Design review: a minibinder against a Gossypium SEC7 domain-containing protein

This site posed a problem of mixed chemistry. Its helices and loops presented a greasy stretch of phenylalanine, leucine, isoleucine and methionine, bordered by acidic and basic side chains. A binder had to cover the nonpolar surface without leaving polar groups buried and unpaired. The target was a SEC7 domain-containing protein from Gossypium, possibly represented by a single domain. All structures and outcomes here were computed, and none was measured.

Target sequence: MELSLIKGGSLFNRKPSKGIEFLINTKKVGNSLEEVAAFLKNNTAGLSETVIGDYLGEREEFALRVMHTYVDSFNFKSMDFGEAIRFFLRGFRLPGEHRK

Starting binder, 93 residues: SSLFKKVLLQEIDVLYEAALGDEDQEEVVNKSVEKLMKAQEADEADEDEEESEEEKKRKENFIFTLVSFMYQTMKKYKSKAEEAKNIFYDYFQ

The two are predicted to dock like this:
Amino acid sequence: MELSLIKGGSLFNRKPSKGIEFLINTKKVGNSLEEVAAFLKNNTAGLSETVIGDYLGEREEFALRVMHTYVDSFNFKSMDFGEAIRFFLRGFRLPGEHRK
Amino acid sequence: SSLFKKVLLQEIDVLYEAALGDEDQEEVVNKSVEKLMKAQEADEADEDEEESEEEKKRKENFIFTLVSFMYQTMKKYKSKAEEAKNIFYDYFQ
């Protein structure tokens, strides 16, 4: 169990950009768009799905590029197209929305 | 049913049509985000709650992520765009 990964995940849940910066600086996450996007998608550090959405919606240049890469990283070939869409939507909760 | 949900269902059609065309992603996405933010503000007008700038930004980020996902999925996979549109409808109804 990596102490830096745990600290990075906790920091991410409070301040996502700072969490990503910390994880990159401590070399727990690579500094490429693909590596950051994969980290968010695989969610091995207890990241809040709500905060993942917050980060991907930031309009800062790096986060915007991560958002595009994140969307591209869904493997629609290995998942049914509808299943992949519903999987993404499951991790995103709208204001005031509850599951029906 | 909230005004946000009603506008969201309408914006799914708007995003679908734009994804099939040559419209600029930034213009399309920002326009839909603005409409949805206004709908959310209207839904919350009766709650008499103060919001921090950080909370407002978080709400905008969620909406931006959702709109961007829907648009990019339909634009990137145009042969499946109608299927995606119908899934978005089904999920949010």
């Amino acid at each position: 169990m990596e102490l830096s990964l745990i600290k990075g995940g906790s920091l991410f849940n409070r301040k996502p950009s700072k969490g990503i910066e910390f994880l990159i600086n401590t070399k727990k996450v690579g500094n490429s768009l693909e590596e950051v996007a994969a980290f968010l998608k695989n969610n091995t550090a207890g990241l809040s799905e709500t905060v993942i959405g917050d980060y991907l919606g930031e309009r800062e240049e790096f986060a915007l590029r991560v958002m595009h890469t994140y969307v591209d990283s869904f493997n629609f070939k290995s998942m049914d197209f509808g299943e992949a869409i519903r999987f993404f939507l499951r991790g995103f909760r709208l204001p005031g929305e509850h599951r029906k | 049913s909230s005004l946000f949900k009603k506008v969201l269902l309408q914006e799914i059609d708007v995003l679908y049509e734009a994804a099939l065309g040559d419209e600029d992603q930034e213009e399309v996405v920002n326009k839909s985000v603005e409409k949805l933010m206004k709908a959310q503000e209207a839904d919350e007008a009766d709650e008499d709650e103060e919001e921090s700038e950080e909370e407002k930004k978080r709400k905008e980020n969620f909406i931006f992520t959702l709109v961007s996902f829907m648009y990019q999925t339909m634009k990137k996979y145009k042969s499946k765009a109608e299927e995606a549109k119908n899934i978005f409808y089904d999920y949010f109804q």

The starting binder engaged mainly through its third and fourth helices. Each variant was built on the incumbent, the best design so far, and compared with it. Replacements always refer to the binder.

1. N30S left the ranking essentially unchanged. Asn30, in the binder's second helix, had hydrogen-bonded to target Arg59, whereas the shorter serine found no lasting partner. That bond therefore seemed dispensable, and the starting design remained the incumbent.

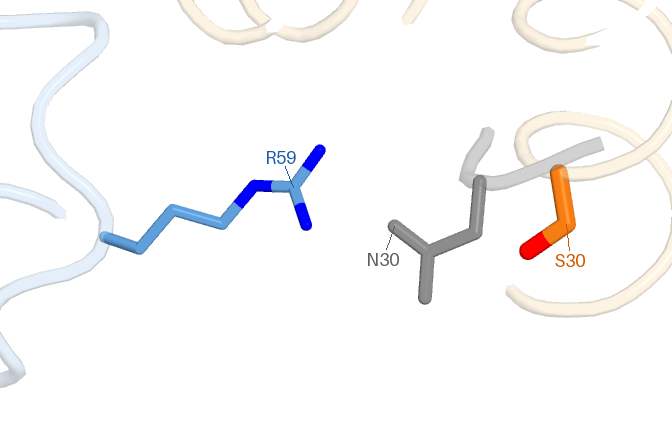
N30S beside target Arg59, with the old side chain gray, the new one orange and target residues blue. Each close-up shows one of several predicted models, with close polar atoms joined by dashes; only those that persist from model to model count as bonds in the text.

2. E60Q/F69K/Q72F/I87E ranked lower and yielded no reliable binding geometry. In the incumbent, binder Glu60 paired with target Arg59, and binder Gln72 hydrogen-bonded to target His68. Binder Phe69 lay against target Val71, Ile85, Phe88 and Leu89, with binder Ile87 also reaching target Ile85. Putting charges on that nonpolar surface was plausibly costly, although no replacement could be blamed individually.

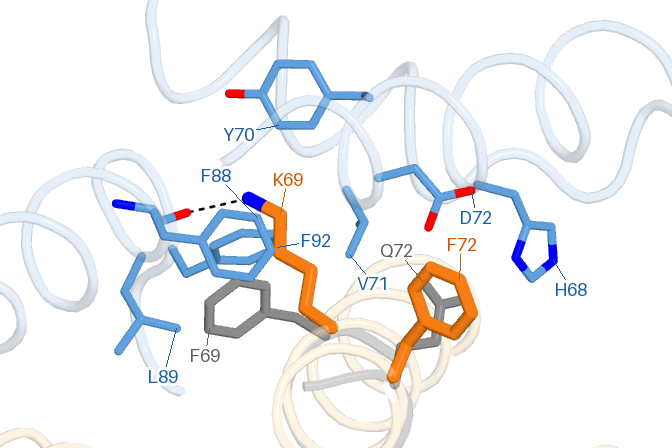
F69K and Q72F with target His68, Val71, Asp72, Phe88 and Leu89.

3. With F69W/K80F, computed binding went down, and the binder could not be placed with confidence. Tryptophan may have been too bulky for the space binder Phe69 occupied. However, the loop residue Lys80, which had rested against target Phe81, changed too, so the cause stayed open.

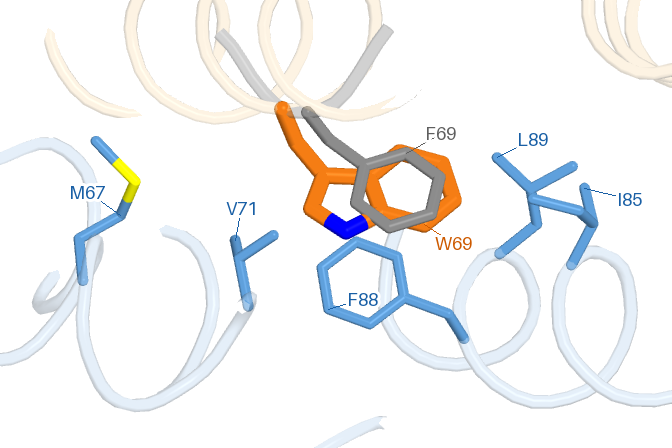
F69W among target Met67, Val71, Ile85, Phe88 and Leu89.

4. F62R increased predicted affinity. The binder's phenylalanine, in the third helix, had leaned on target Phe92; arginine instead lay along target Asp54 and formed a salt bridge with it. Binder Thr65 also gained contact with target Phe88. At this border between greasy and acidic surface, a long cationic side chain apparently offered more than a ring. This variant became the incumbent.

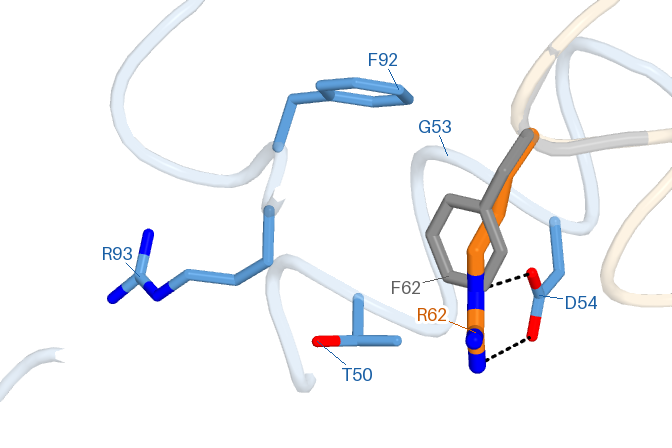
F62R with target Thr50, Gly53, Asp54, Phe92 and Arg93.

5. K57D/T73N was expected to reduce affinity. Binder position 57 had no persistent target contact with either side chain. Binder Thr73 had touched both Phe81 and Ile85 of the target, while asparagine kept only Ile85. The more polar amide may have suited that patch poorly, though the accompanying charge reversal could also have mattered.

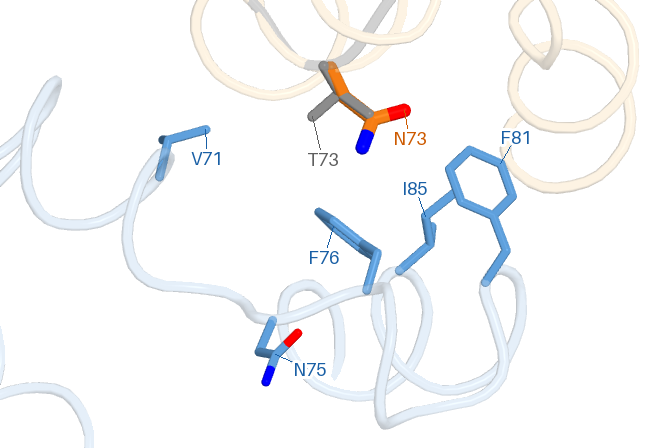
T73N near target Val71, Phe76, Phe81 and Ile85.

6. R62Y ranked below the incumbent. Tyrosine touched target Thr50 in place of the salt bridge to target Asp54, and binder Arg58 and Asn61 lost their contacts with that aspartate as well. Both aromatic residues had now fared worse than arginine, supporting the inference that charge pairing mattered here.

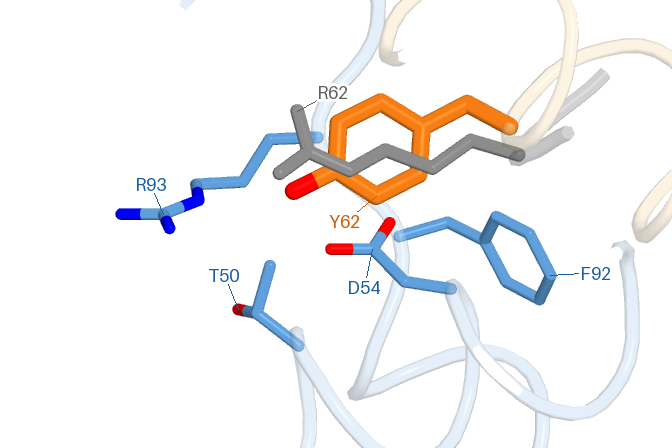
R62Y with target Thr50, Asp54, Phe92 and Arg93.

7. Predicted affinity decreased sharply for N61F/F69H, which had no dependable docked arrangement. Binder Asn61 had sat against target Asp54 and Gly57, where a phenyl ring might have been crowded. Histidine put a smaller, more polar ring into the hydrophobic site of binder Phe69. Either change could have been responsible.

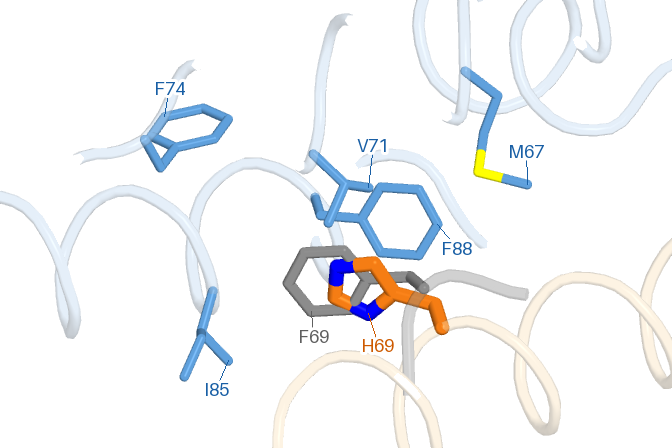
F69H among target Met67, Val71, Phe74, Ile85 and Phe88.

8. D22G/F64V/Q72Y/Y91M ranked far higher. Binder Tyr72 retained glutamine's packing with target His68 and Val71, but hydrogen-bonded to target Asp72 instead of His68, plausibly combining a broad ring with a well-placed hydroxyl. Binder Val64 touched only target Gly57, where phenylalanine had also reached Arg59 and Leu64. In the fourth helix, binder Met91 gave up tyrosine's hydrogen bond to the backbone of target Leu89 and lay against Arg86 and Leu89. Binder loop position 22 stayed clear of the target, while binder Asn61 gained a hydrogen bond to the backbone of target Asp54. The credit could not be divided, and all four replacements were carried forward.

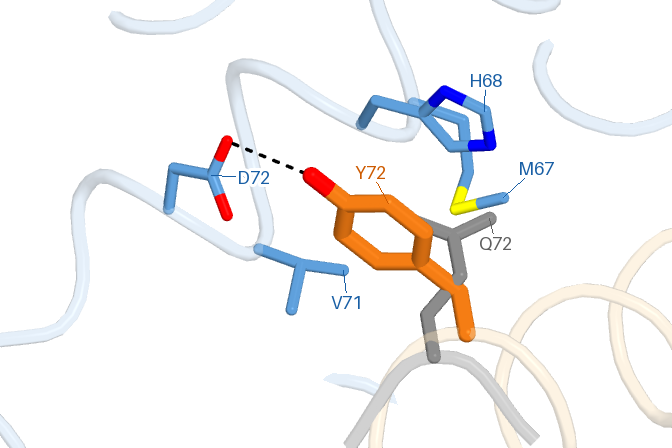
Q72Y with target Met67, His68, Val71 and Asp72.

9. Computed binding fell steeply with E49Q/F69L. Binder loop position 49 made no stable contact before or after. Leucine at binder position 69 met target Met67 and Phe88 but lost phenylalanine's contacts with Val71, Ile85 and Leu89. This was the likelier cause, suggesting that hydrophobicity was insufficient without the ring's reach.

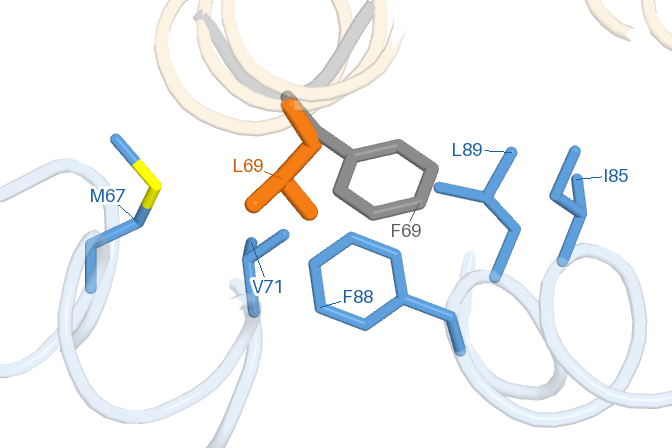
F69L among target Met67, Val71, Ile85, Phe88 and Leu89.

10. Q40K/E60K/R62Y/V64I was expected to reduce affinity greatly. Binder Lys40 preserved glutamine's contact with target Pro95, but the binder's salt bridges from position 60 to target Arg59 and from position 62 to target Asp54 both vanished. Binder Tyr62 hydrogen-bonded to the backbone of target Gly91, and binder Ile64 met target Glu60 and Leu64 instead of Gly57. The binder shifted, and its Asn61 left target Asp54. The new contacts apparently did not compensate for the lost polar network.

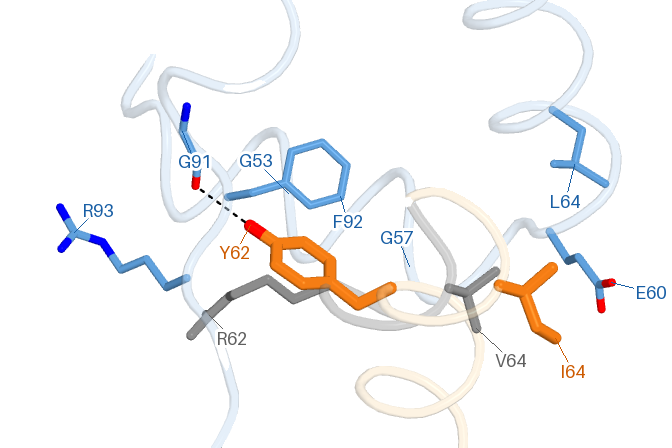
R62Y and V64I with target Gly57, Glu60, Leu64, Gly91 and Phe92.

11. E49D/E60G/V64L/D90L ranked much lower. The binder lost the salt bridges from its Glu60 to target Arg59 and from its Asp90 to target Arg86, while its position 49 still contacted nothing. Binder Leu64 traded target Gly57 for Glu60 and Leu64, and binder Asn61 again lost target Asp54. A new salt bridge between binder Arg58 and target Glu58 was evidently insufficient. Glycine may also have weakened the third helix.

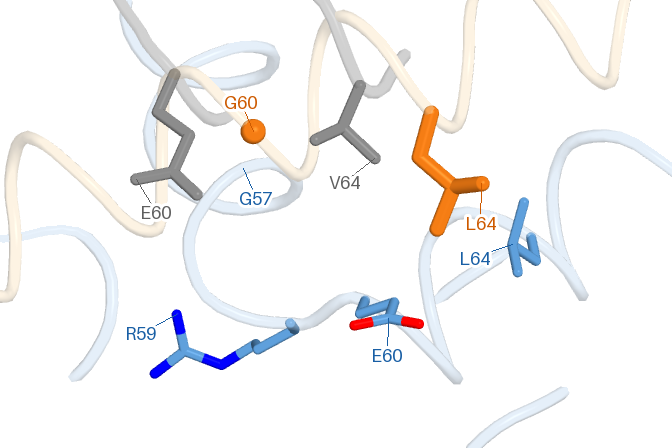
V64L and E60G with target Gly57, Arg59, Glu60 and Leu64.

12. For E54R/S68T, computed binding went up. Binder position 54 only grazed target Arg14 with either side chain. Binder Thr68 settled against target Met67, which serine had scarcely reached, presumably helped by the extra methyl group. Binder Phe69 also gained target Met67, and binder Lys76 gained target Asp72, although binder Tyr77 lost a hydrogen bond to that aspartate. Neither replacement was tested alone, and both entered the incumbent.

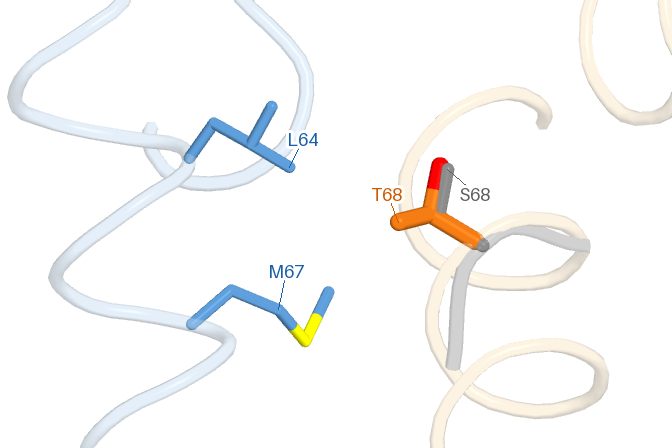
S68T beside target Leu64 and Met67.

13. K76M decreased predicted affinity. Lys76, late in the binder's third helix, had formed a salt bridge with target Asp72, whereas methionine made no sustained contact. Since the two side chains are similar in length, the missing charge was the natural explanation.

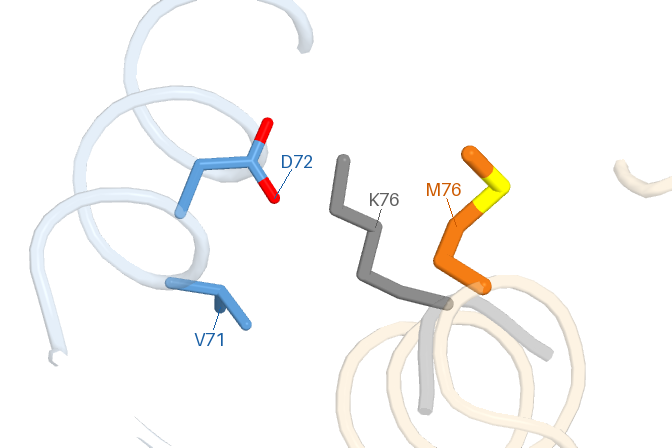
K76M near target Val71 and Asp72.

14. L8V/R58L/E60R/A84W brought a large drop in computed binding. Binder Leu58 still touched target Asp54 but could not reproduce arginine's hydrogen bonds to the backbone of target Asn13 and Arg14. Binder Arg60 faced target Arg59 with like charge, where there had been a salt bridge. Binder Val8 lost a marginal contact with target Leu94, and binder Trp84 met target Phe81, as alanine had. The polar changes looked most damaging, but were not isolated.

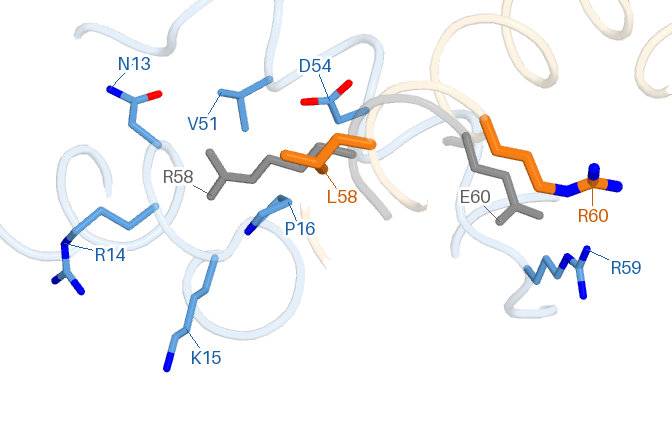
R58L and E60R with target Asn13, Arg14, Asp54 and Arg59.

15. The T73V variant ranked lower. Valine kept the contact with target Phe81 but lost Ile85, and binder Thr65 parted from target Phe88. Asparagine had kept the opposite partner, so threonine seemed valuable for spanning both. The contacts did not reveal why the similarly shaped valine could not.

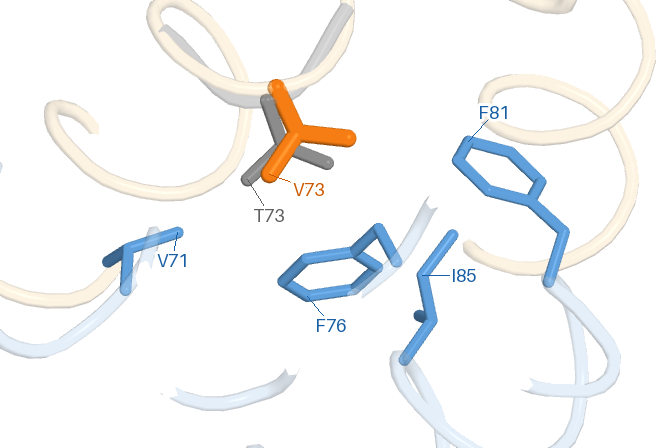
T73V near target Val71, Phe76, Phe81 and Ile85.

16. Predicted affinity went down with F4Y/V33L. In the binder's first helix, Tyr4 retained target Pro95 but lost Leu94, perhaps because its hydroxyl suited that nonpolar spot poorly. In the second, Leu33 lost valine's faint contact with target Arg59. Hydrogen bonds from binder Gln25 to target His68 and from binder Asn30 to target Arg59 also disappeared, leaving the cause uncertain.

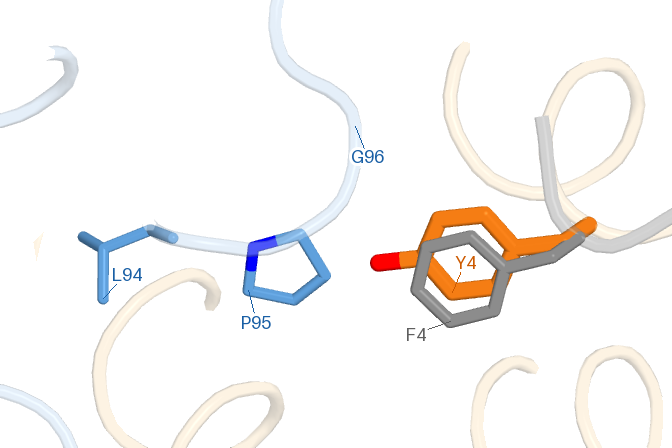
F4Y beside target Leu94, Pro95 and Gly96.

17. V64L/L66A ranked far below the incumbent. Binder Leu64 met target Glu60 instead of Gly57. Binder Ala66 touched target Leu94 but gave up leucine's contacts with Leu89 and Phe92. The binder moved, breaking the salt bridge from its Glu60 to target Arg59. Added bulk at one position and lost bulk at the other may have reseated the third helix.

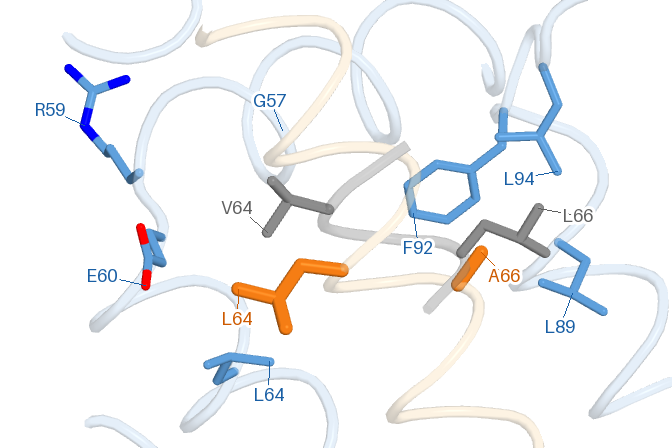
V64L and L66A with target Gly57, Glu60, Leu89, Phe92 and Leu94.

The best design overall was variant 12, carrying D22G/E54R/F62R/F64V/S68T/Q72Y/Y91M. It ranked far higher than the start, and its interface was predicted with confidence.

Final binder: SSLFKKVLLQEIDVLYEAALGGEDQEEVVNKSVEKLMKAQEADEADEDEEESEREKKRKENRIVTLVTFMYYTMKKYKSKAEEAKNIFYDMFQ

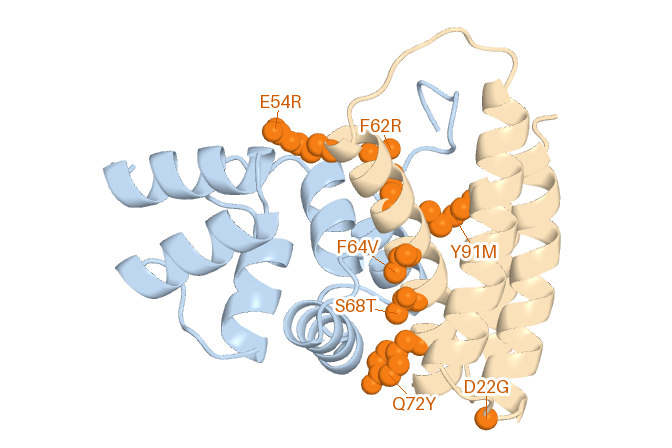
The final complex, with the target pale blue, the binder pale orange and side chains that differ from the start as orange spheres.

The predictions favored a close-fitting nonpolar center on the binder's third helix. Binder Phe69 spanned target Met67, Val71, Phe74, Ile85, Phe88 and Leu89, flanked by binder Thr65, Leu66, Thr68 and Thr73. Around this center, they favored complementary charges, most clearly binder Arg62 for target Asp54 and binder Lys76 for target Asp72. Evidence from combined replacements also supported binder Glu60 for target Arg59, Arg58 for the target backbone at Asn13 and Arg14, Tyr72 for target Asp72, and a compact Val64 over target Gly57.

The predictions argued against removing the charge at binder position 62 or 76, or exchanging Thr73 for valine. Every variant that replaced binder Phe69 or Glu60, or put leucine or isoleucine in place of Val64, also ranked lower, although always alongside other changes. What they favored throughout was a side chain matched in shape and charge to its target neighbors, rather than one that was simply larger or greasier.